A minibinder against a Bacteroidales thioesterase family protein

The binder covered an exposed strand edge on a thioesterase family protein from a Bacteroidales bacterium, along with the neighbouring helices and loops. Such an edge offers backbone hydrogen bonds to a partner strand, while the surface around it mixes nonpolar and charged side chains.

Target sequence: MKPSLTIDLHLEKKIKSEAKHSAMSYGSGLVDVFSTPAMVAHMEQTCNELLLEHMEETETSVGIEICVKHVKATPIGDYITCKAKITEIVKNKITFSVESYDSKGKIGEGIHKRAIINKELFLQGLKN

Starting binder, 64 residues: SDAANERVMIRAIGDFTPDDLEAADKPLGKAIEELARSDGKPVELTFRTPSGSTVRFRLERLRS

Predicted starting complex, target first:
Amino acid sequence: MKPSLTIDLHLEKKIKSEAKHSAMSYGSGLVDVFSTPAMVAHMEQTCNELLLEHMEETETSVGIEICVKHVKATPIGDYITCKAKITEIVKNKITFSVESYDSKGKIGEGIHKRAIINKELFLQGLKN
Amino acid sequence: SDAANERVMIRAIGDFTPDDLEAADKPLGKAIEELARSDGKPVELTFRTPSGSTVRFRLERLRS
């Protein structure tokens, strides 16, 4: 973990919602909307990217918890922005607040927790 | 309507990467459909990642 890893570090990550992100791709909806699984994946990706510049080259991070709500449907073709912020650091465990927005407002929010670990050990000793 | 993707709480616990969550997209989609028809009962899903770890999902309907 680099010394630059501190509380209140933040990152915004913007993507265009596409057919691969659609609830219709999973058979879960009657309209072509940005799915809950896609929102969750985007939130994790944003937190993962935030950590990249603050880890040593021998380190990686893994998600250990996500707890989020998805409260608004978004048409495919709109842009999604995730805002991630580090809210807590306890040893090797990093907690983030995450918020996601479309062009009309907030569509979801919650927390994500990651562990920074040795890359080699990750491949050898996966946890439940 | 689009009730399946409205007012959903999702919790995931395990050891996962972004690729692992991407691989869970179809099982999660099916769980969301089940949640929509579940009369308010939570849906649980256990997913074995490609790397051999386990992620446990719990999905709940949020009240409006």

All structures here were predicted, and every verdict on binding came from computed assessments of their interfaces, with nothing measured.

At the start, the binder's first strand paired with the target's edge between Ile64 and His70, followed by a loop and a helix that lay against the adjoining surface. Each variant was compared with the parent sequence, the best design so far, and its substitutions were dropped unless it ranked better. Residues below belong to the binder unless assigned to the target.

The first variant had tyrosine in place of Arg11, leucine in place of Phe16, aspartate in place of Glu33 and phenylalanine in place of Leu62. It ranked far worse and could not be placed reliably on the target. Arg11 had formed a salt bridge with target Glu65, and Phe16 had nestled among target Glu44, Gly63 to Ile66 and His112. Losing the charge or the ring could have mattered, though neither was isolated.

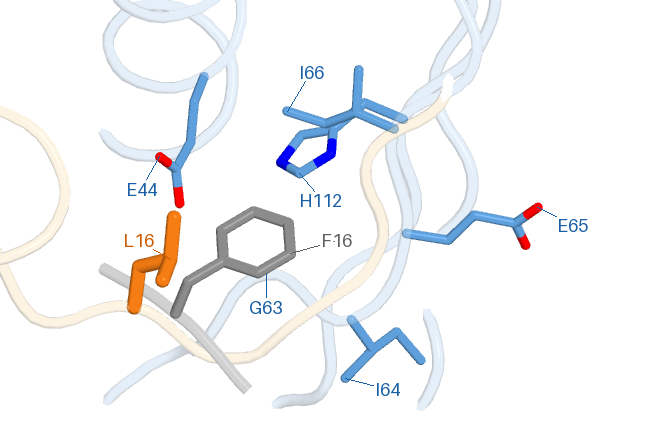
Leucine in place of Phe16, overlaid on the parent's pose near target Glu44, Ile64, Ile66 and His112, with the old side chain gray, the new one orange and target residues blue. In every panel, a dashed line is a polar contact in that particular model; only those that persist from model to model count as bonds in the text.

With proline in place of Ala12, valine in place of Ile13, glutamine in place of Glu33 and arginine in place of Leu62, computed binding fell steeply and the pose became uncertain. Ala12 had shared a backbone hydrogen bond with target Ile66. Proline lacks an amide hydrogen and fits poorly within strands, making it a plausible culprit.

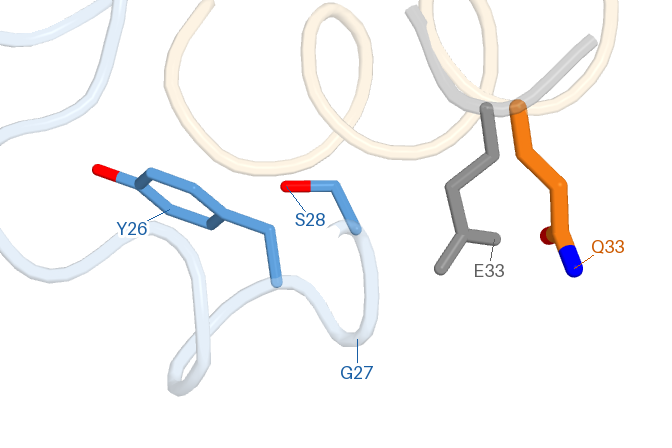
Glutamine in place of Glu33, overlaid on the parent's pose beside target Tyr26, Gly27 and Ser28.

Another variant combined leucine in place of Ile10, arginine in place of Ala12, histidine in place of Phe16 and glutamate in place of Lys26. It underperformed badly in silico, with no dependable pose. Ile10 and Ala12 had paired with target Val68 and Ile66. A long arginine may have crowded that seam, and histidine may have been too polar for the Phe16 site.

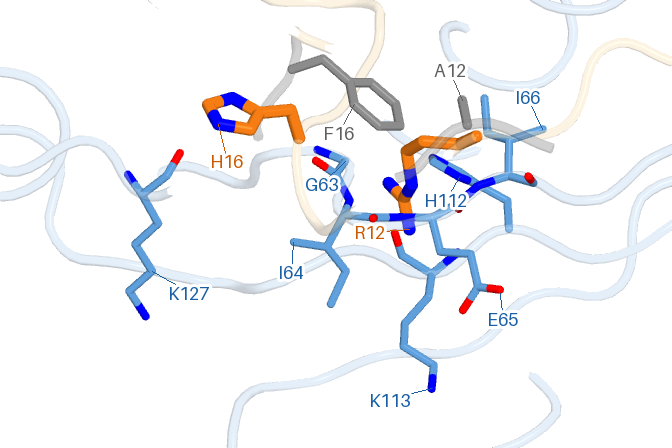
Histidine in place of Phe16 and arginine in place of Ala12, overlaid on the parent's pose near target Gly63 to Ile66 and His112.

Glutamate in place of Asn5 and isoleucine in place of Thr54 left the ranking about level. Asn5 had hydrogen bonded to target Ser28 and Thr36, whereas the glutamate only grazed Thr36, so those bonds appeared dispensable. Position 54 made no lasting target contact with either side chain.

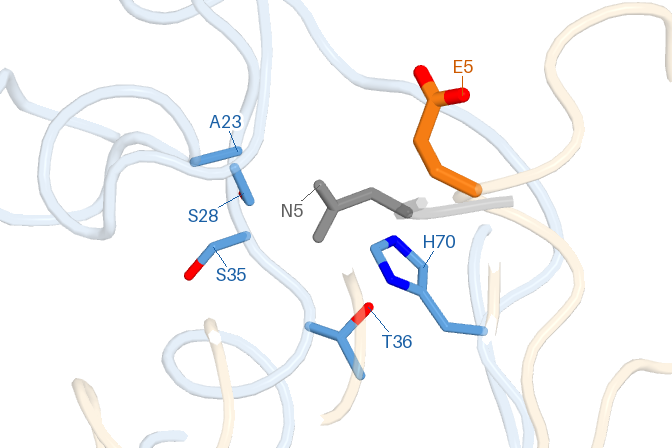
Glutamate in place of Asn5, near target Ser28, Ser35 and Thr36.

Glutamate in place of Ile13, leucine in place of Phe16, asparagine in place of Pro18 and valine in place of Leu21 ranked far worse, leaving no trustworthy pose. Phe16, Pro18 and Leu21 had all leaned on target Glu44. Smaller or more polar replacements may have loosened this nonpolar cluster.

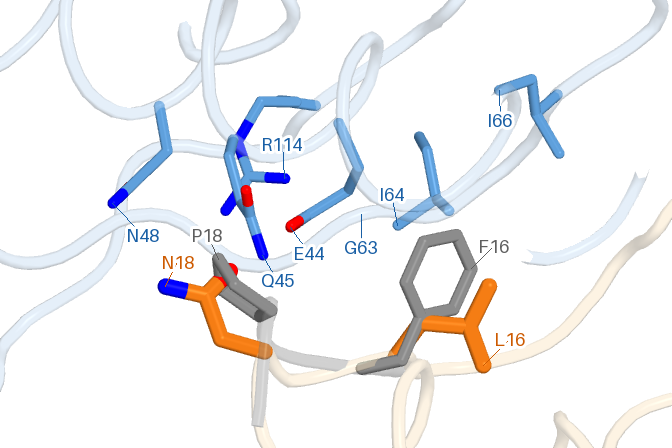
Leucine in place of Phe16 and asparagine in place of Pro18, near target Glu44, Asn48 and Ile66.

Computed binding dropped sharply with tryptophan in place of Thr17 and serine in place of Glu33, and the binder's placement was unresolved. Thr17 had rested against target Phe122, where an indole ring may have been too bulky. Serine might also have been too short to reach target Gly27 and Ser28 as Glu33 had.

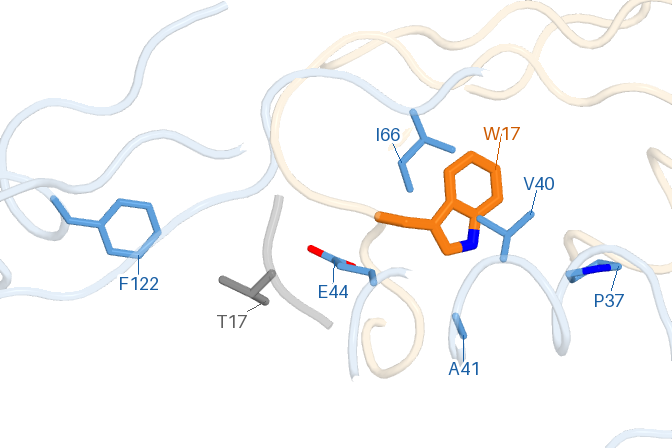
Tryptophan in place of Thr17, overlaid on the parent's pose near target Glu44, Ile66 and Phe122.

A variant with valine in place of Asn5 and phenylalanine in place of Asp25 ranked about the same as the parent sequence. Position 5 lost its hold on the target, while position 25 exchanged target Tyr26 for Pro37, Ala38 and Ala41. That nonpolar patch could accommodate a ring, but the pair brought no net gain.

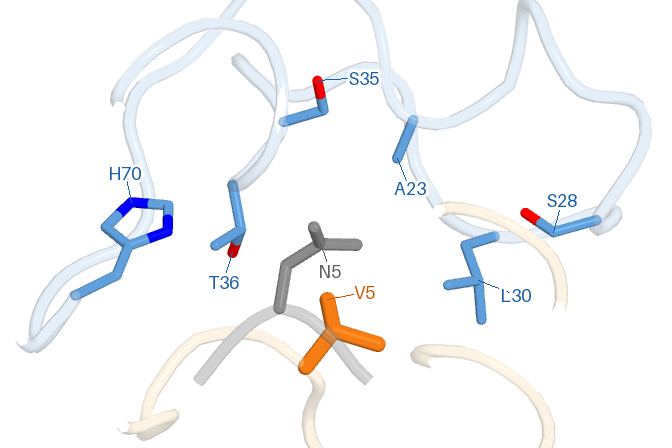
Valine in place of Asn5, near target Ala23, Ser28 and Thr36.

Glycine in place of Asp2, leucine in place of Gly14, proline in place of Asp25 and glutamine in place of Glu33 underperformed heavily in silico and yielded no credible pose. Gly14 had made a backbone hydrogen bond with target Ile64 as the strand turned into a loop, a shape that may require glycine's flexibility. Proline could also have disrupted the binder's helix.

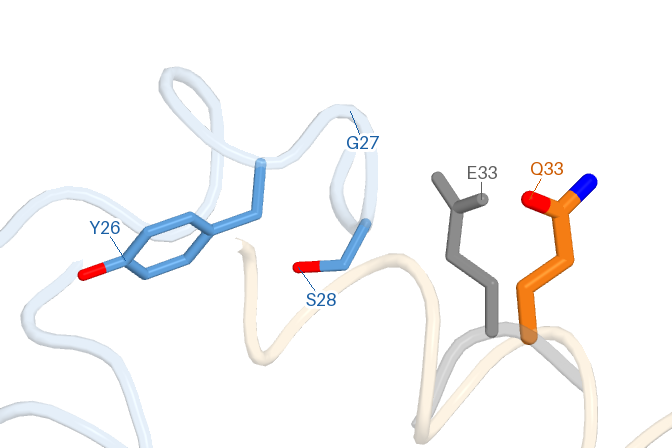
Glutamine in place of Glu33, overlaid on the parent's pose next to target Tyr26, Gly27 and Ser28.

With threonine in place of Met9 and serine in place of Thr17, computed binding went down. Met9 had lain against target Lys69, which the shorter threonine only brushed. Serine, lacking threonine's methyl group, lost the contact with target Phe122. Either loss of packing could have contributed.

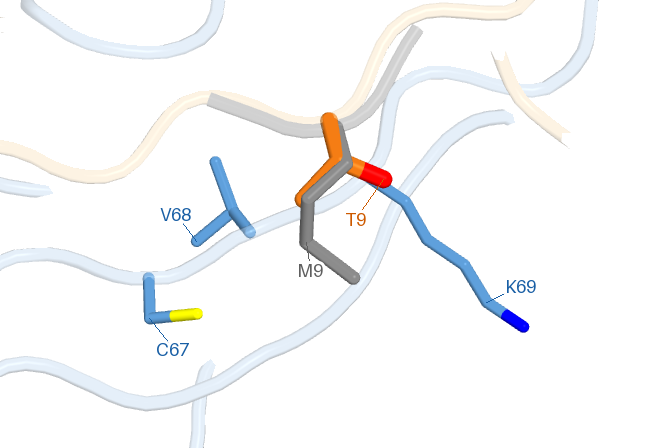
Threonine in place of Met9, opposite target Cys67, Val68 and Lys69.

Alanine in place of Asp2 and glutamate in place of Met9 outperformed the parent sequence in silico. Asp2 had only skimmed target Val31, while alanine settled against target Val33. Glu9 kept the contact with target Lys69 and added Cys67, and Asn5 gained target Ala23. A negative charge near the lysine may have helped, though no salt bridge was seen. Both substitutions entered the parent sequence.

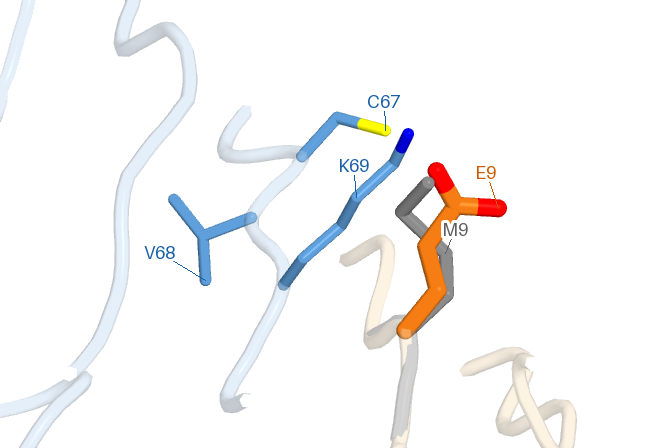
Glutamate in place of Met9, opposite target Cys67, Val68 and Lys69.

Tyrosine in place of Glu6 and valine in place of Leu28 ranked far worse, and no pose was convincing. In the updated parent, Glu6 had lain along target Lys72 and hydrogen bonded to the backbone of target Ala73, while Leu28 had touched target Pro37. Tyrosine removed a charge suited to the lysine, and valine shortened a nonpolar side chain; either might have been responsible.

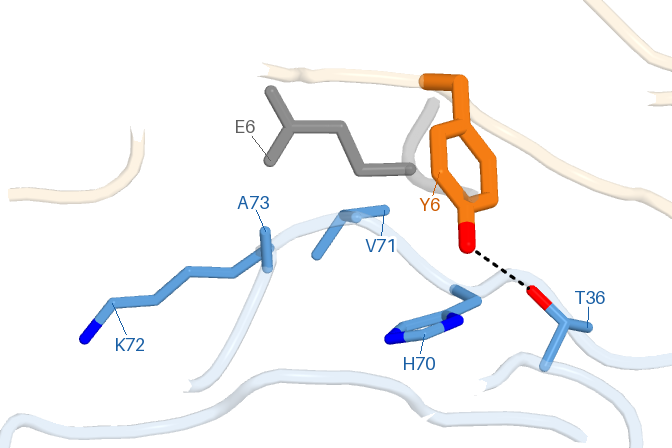
Tyrosine in place of Glu6, near target His70, Lys72 and Ala73.

Computed binding held roughly steady with leucine in place of Asp15 and alanine in place of Asp25. Both aspartates had been marginal contacts. Leu15 now met target Val62 and Ala25 met target Tyr26, with Ile10 and Ile32 gaining contacts too, yet the added packing did not lift the ranking.

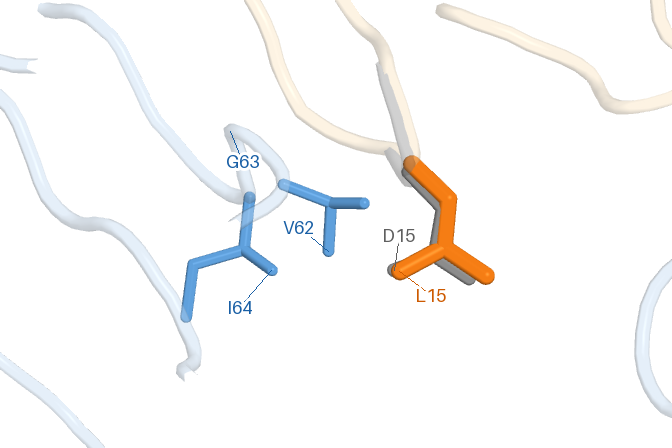
Leucine in place of Asp15, beside target Val62, Gly63 and Ile64.

A variant carrying serine in place of Ala4, phenylalanine in place of Val8, leucine in place of Glu9 and histidine in place of Glu33 ranked far worse. Phe8 kept the backbone bond to target His70, and His33 still touched target Tyr26. However, Leu9 made only slight contact with target Cys67 and Lys69, and Asn5 lost contacts with target Ala23, Ser35 and Thr36. The binder's N-terminal segment may have sat less snugly.

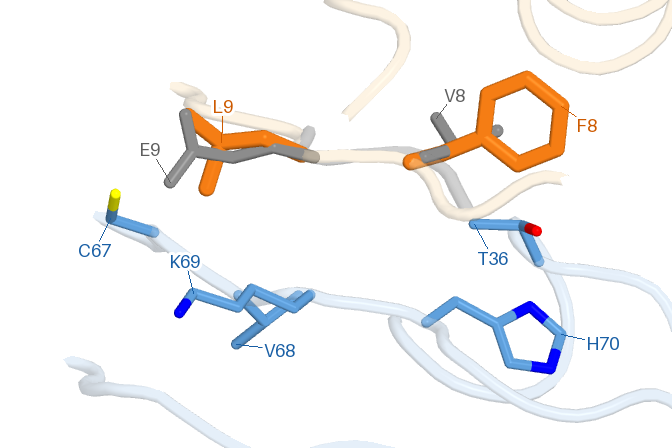
Phenylalanine in place of Val8 and leucine in place of Glu9, near target Thr36 and Cys67 to His70.

Valine in place of Arg11, methionine in place of Ala12, lysine in place of Leu21 and methionine in place of Gly29 sent computed binding far down, without a reliable pose. Arg11 had reached across to target Cys67, and Leu21 had rested on target Glu44. Lysine could in principle pair with that glutamate, but any benefit was outweighed, perhaps by crowding at positions 12 and 29.

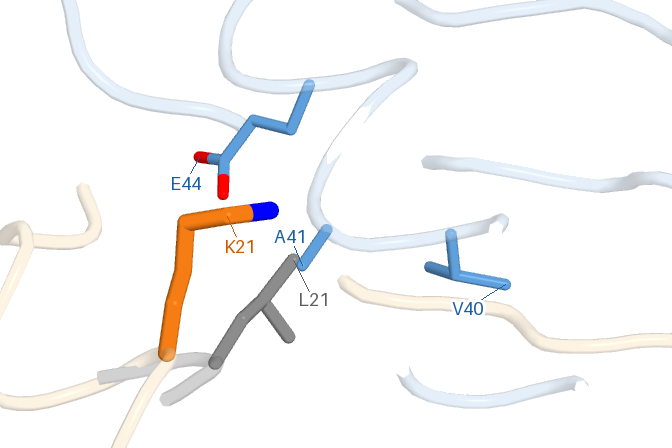
Lysine in place of Leu21, overlaid on the parent's pose near target Val40, Ala41 and Glu44.

Isoleucine in place of Arg11 and aspartate in place of Gly14 underperformed by a wide margin in silico, with the binding position left in doubt. Isoleucine removed a positive charge near target Glu65, while aspartate added a negative one and restricted the backbone that had bonded to target Ile64. The two effects could not be separated.

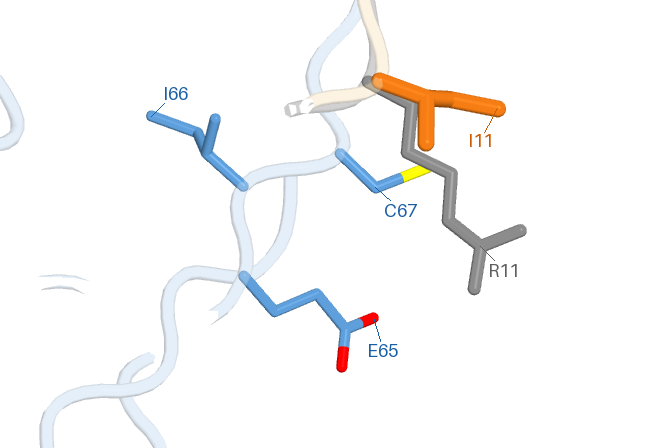
Isoleucine in place of Arg11, opposite target Glu65, Ile66 and Cys67.

The ranking was far worse with phenylalanine in place of Ala2, serine in place of Ala4, serine in place of Asp15 and asparagine in place of Leu28. Phe2 added target Val31 to Val33, and Asn28 stayed against target Pro37, though as a polar partner for a nonpolar ring. Elsewhere, Asn5 lost a hydrogen bond to target Thr36 and Thr17 left target Phe122. These shifts only partly explained so large a fall.

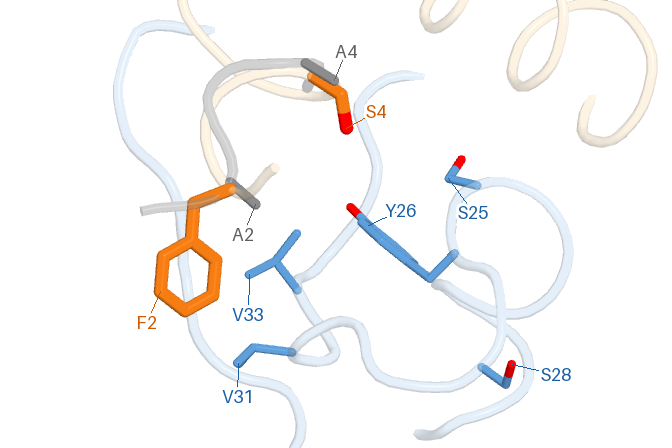
Phenylalanine in place of Ala2 and serine in place of Ala4, near target Ser28, Val31 and Val33.

Computed binding went up with histidine in place of Asn5, leucine in place of Asp15, histidine in place of Pro18 and alanine in place of Asp25. His5 preserved the asparagine's contacts, Leu15 met target Val62, and Ala25 grazed target Pro37. Pro18 had touched target Glu44 and Asn48; His18 lay against target Ala41, Glu44 and Gln45 and hydrogen bonded to Glu44, which Phe16 no longer touched. Because the substitutions at 15 and 25 had been neutral as a pair, the histidines probably mattered, with His18's new bond an attractive but unproven explanation. All four were carried into the parent sequence.

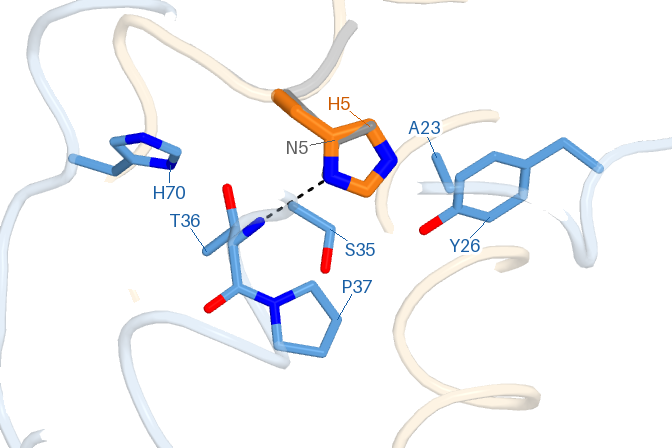
Histidine in place of Asn5, near target Ala23, Ser35, Thr36 and His70.

Valine in place of His5, threonine in place of Glu9, leucine in place of Ile10 and asparagine in place of Ser51 left computed binding essentially unchanged. Val5 traded the histidine's contacts for target Tyr26, and Thr9 barely reached target Lys69. Leu10 retained target Val40 and Val68, and Asn51 retained target Leu126. Ala2 lost target Val33 and Glu6 its bond to target Ala73, so the contacts did not explain the steady ranking.

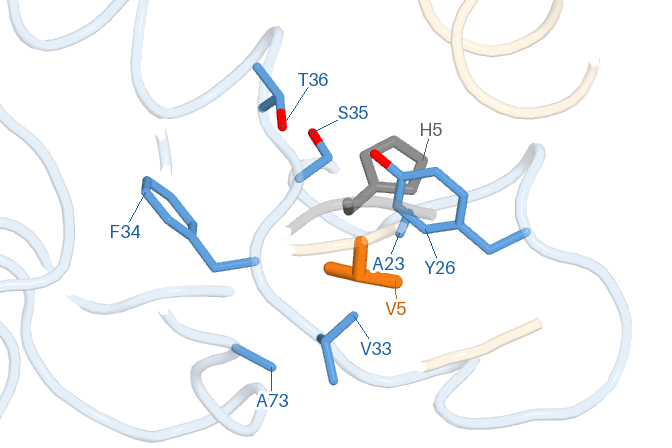
Valine in place of His5, near target Ala23, Tyr26 and Thr36.

The best design overall carried Ala2, His5, Glu9, Leu15, His18 and Ala25. It ranked far better than the start, and its interface was predicted with confidence.

Final sequence: SAAAHERVEIRAIGLFTHDDLEAAAKPLGKAIEELARSDGKPVELTFRTPSGSTVRFRLERLRS

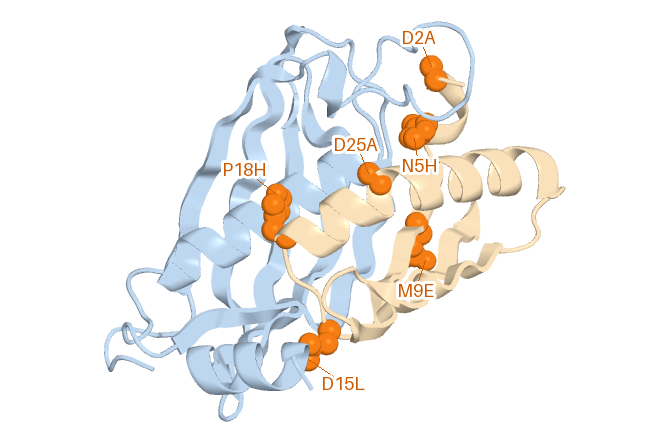
The whole final complex, with the target pale blue, the binder pale orange and side chains that differ from the start as orange spheres.

The predictions favored a binder whose positions 7 to 16 followed the target's edge from His70 to Gly63, held by backbone hydrogen bonds. Along it they favored an aliphatic residue at 10 against target Val40, arginine at 11 near target Glu65, a small alanine at 12, glycine at 14 and phenylalanine at 16 against target Ile66 and His112. Every variant that altered 11, 12, 14 or 16 lost a reliable pose, although each also carried other substitutions.

Around that core, the preferred design had threonine at 17 on target Phe122, a hydrogen-bonding histidine at 18 and leucine at 21 by target Glu44, and isoleucine at 32 on target Pro37. Glutamates at 6 and 9 faced target Lys72 and Lys69, though Glu9 was not indispensable. Positions 5, 15 and 25 accepted varied side chains, and extra nonpolar contact there did not by itself improve predicted binding. The computed results argued against proline or bulk at 12, any side chain at 14 and loss of the phenyl ring at 16, and, more tentatively, against replacing Thr17, Leu28 or Glu33.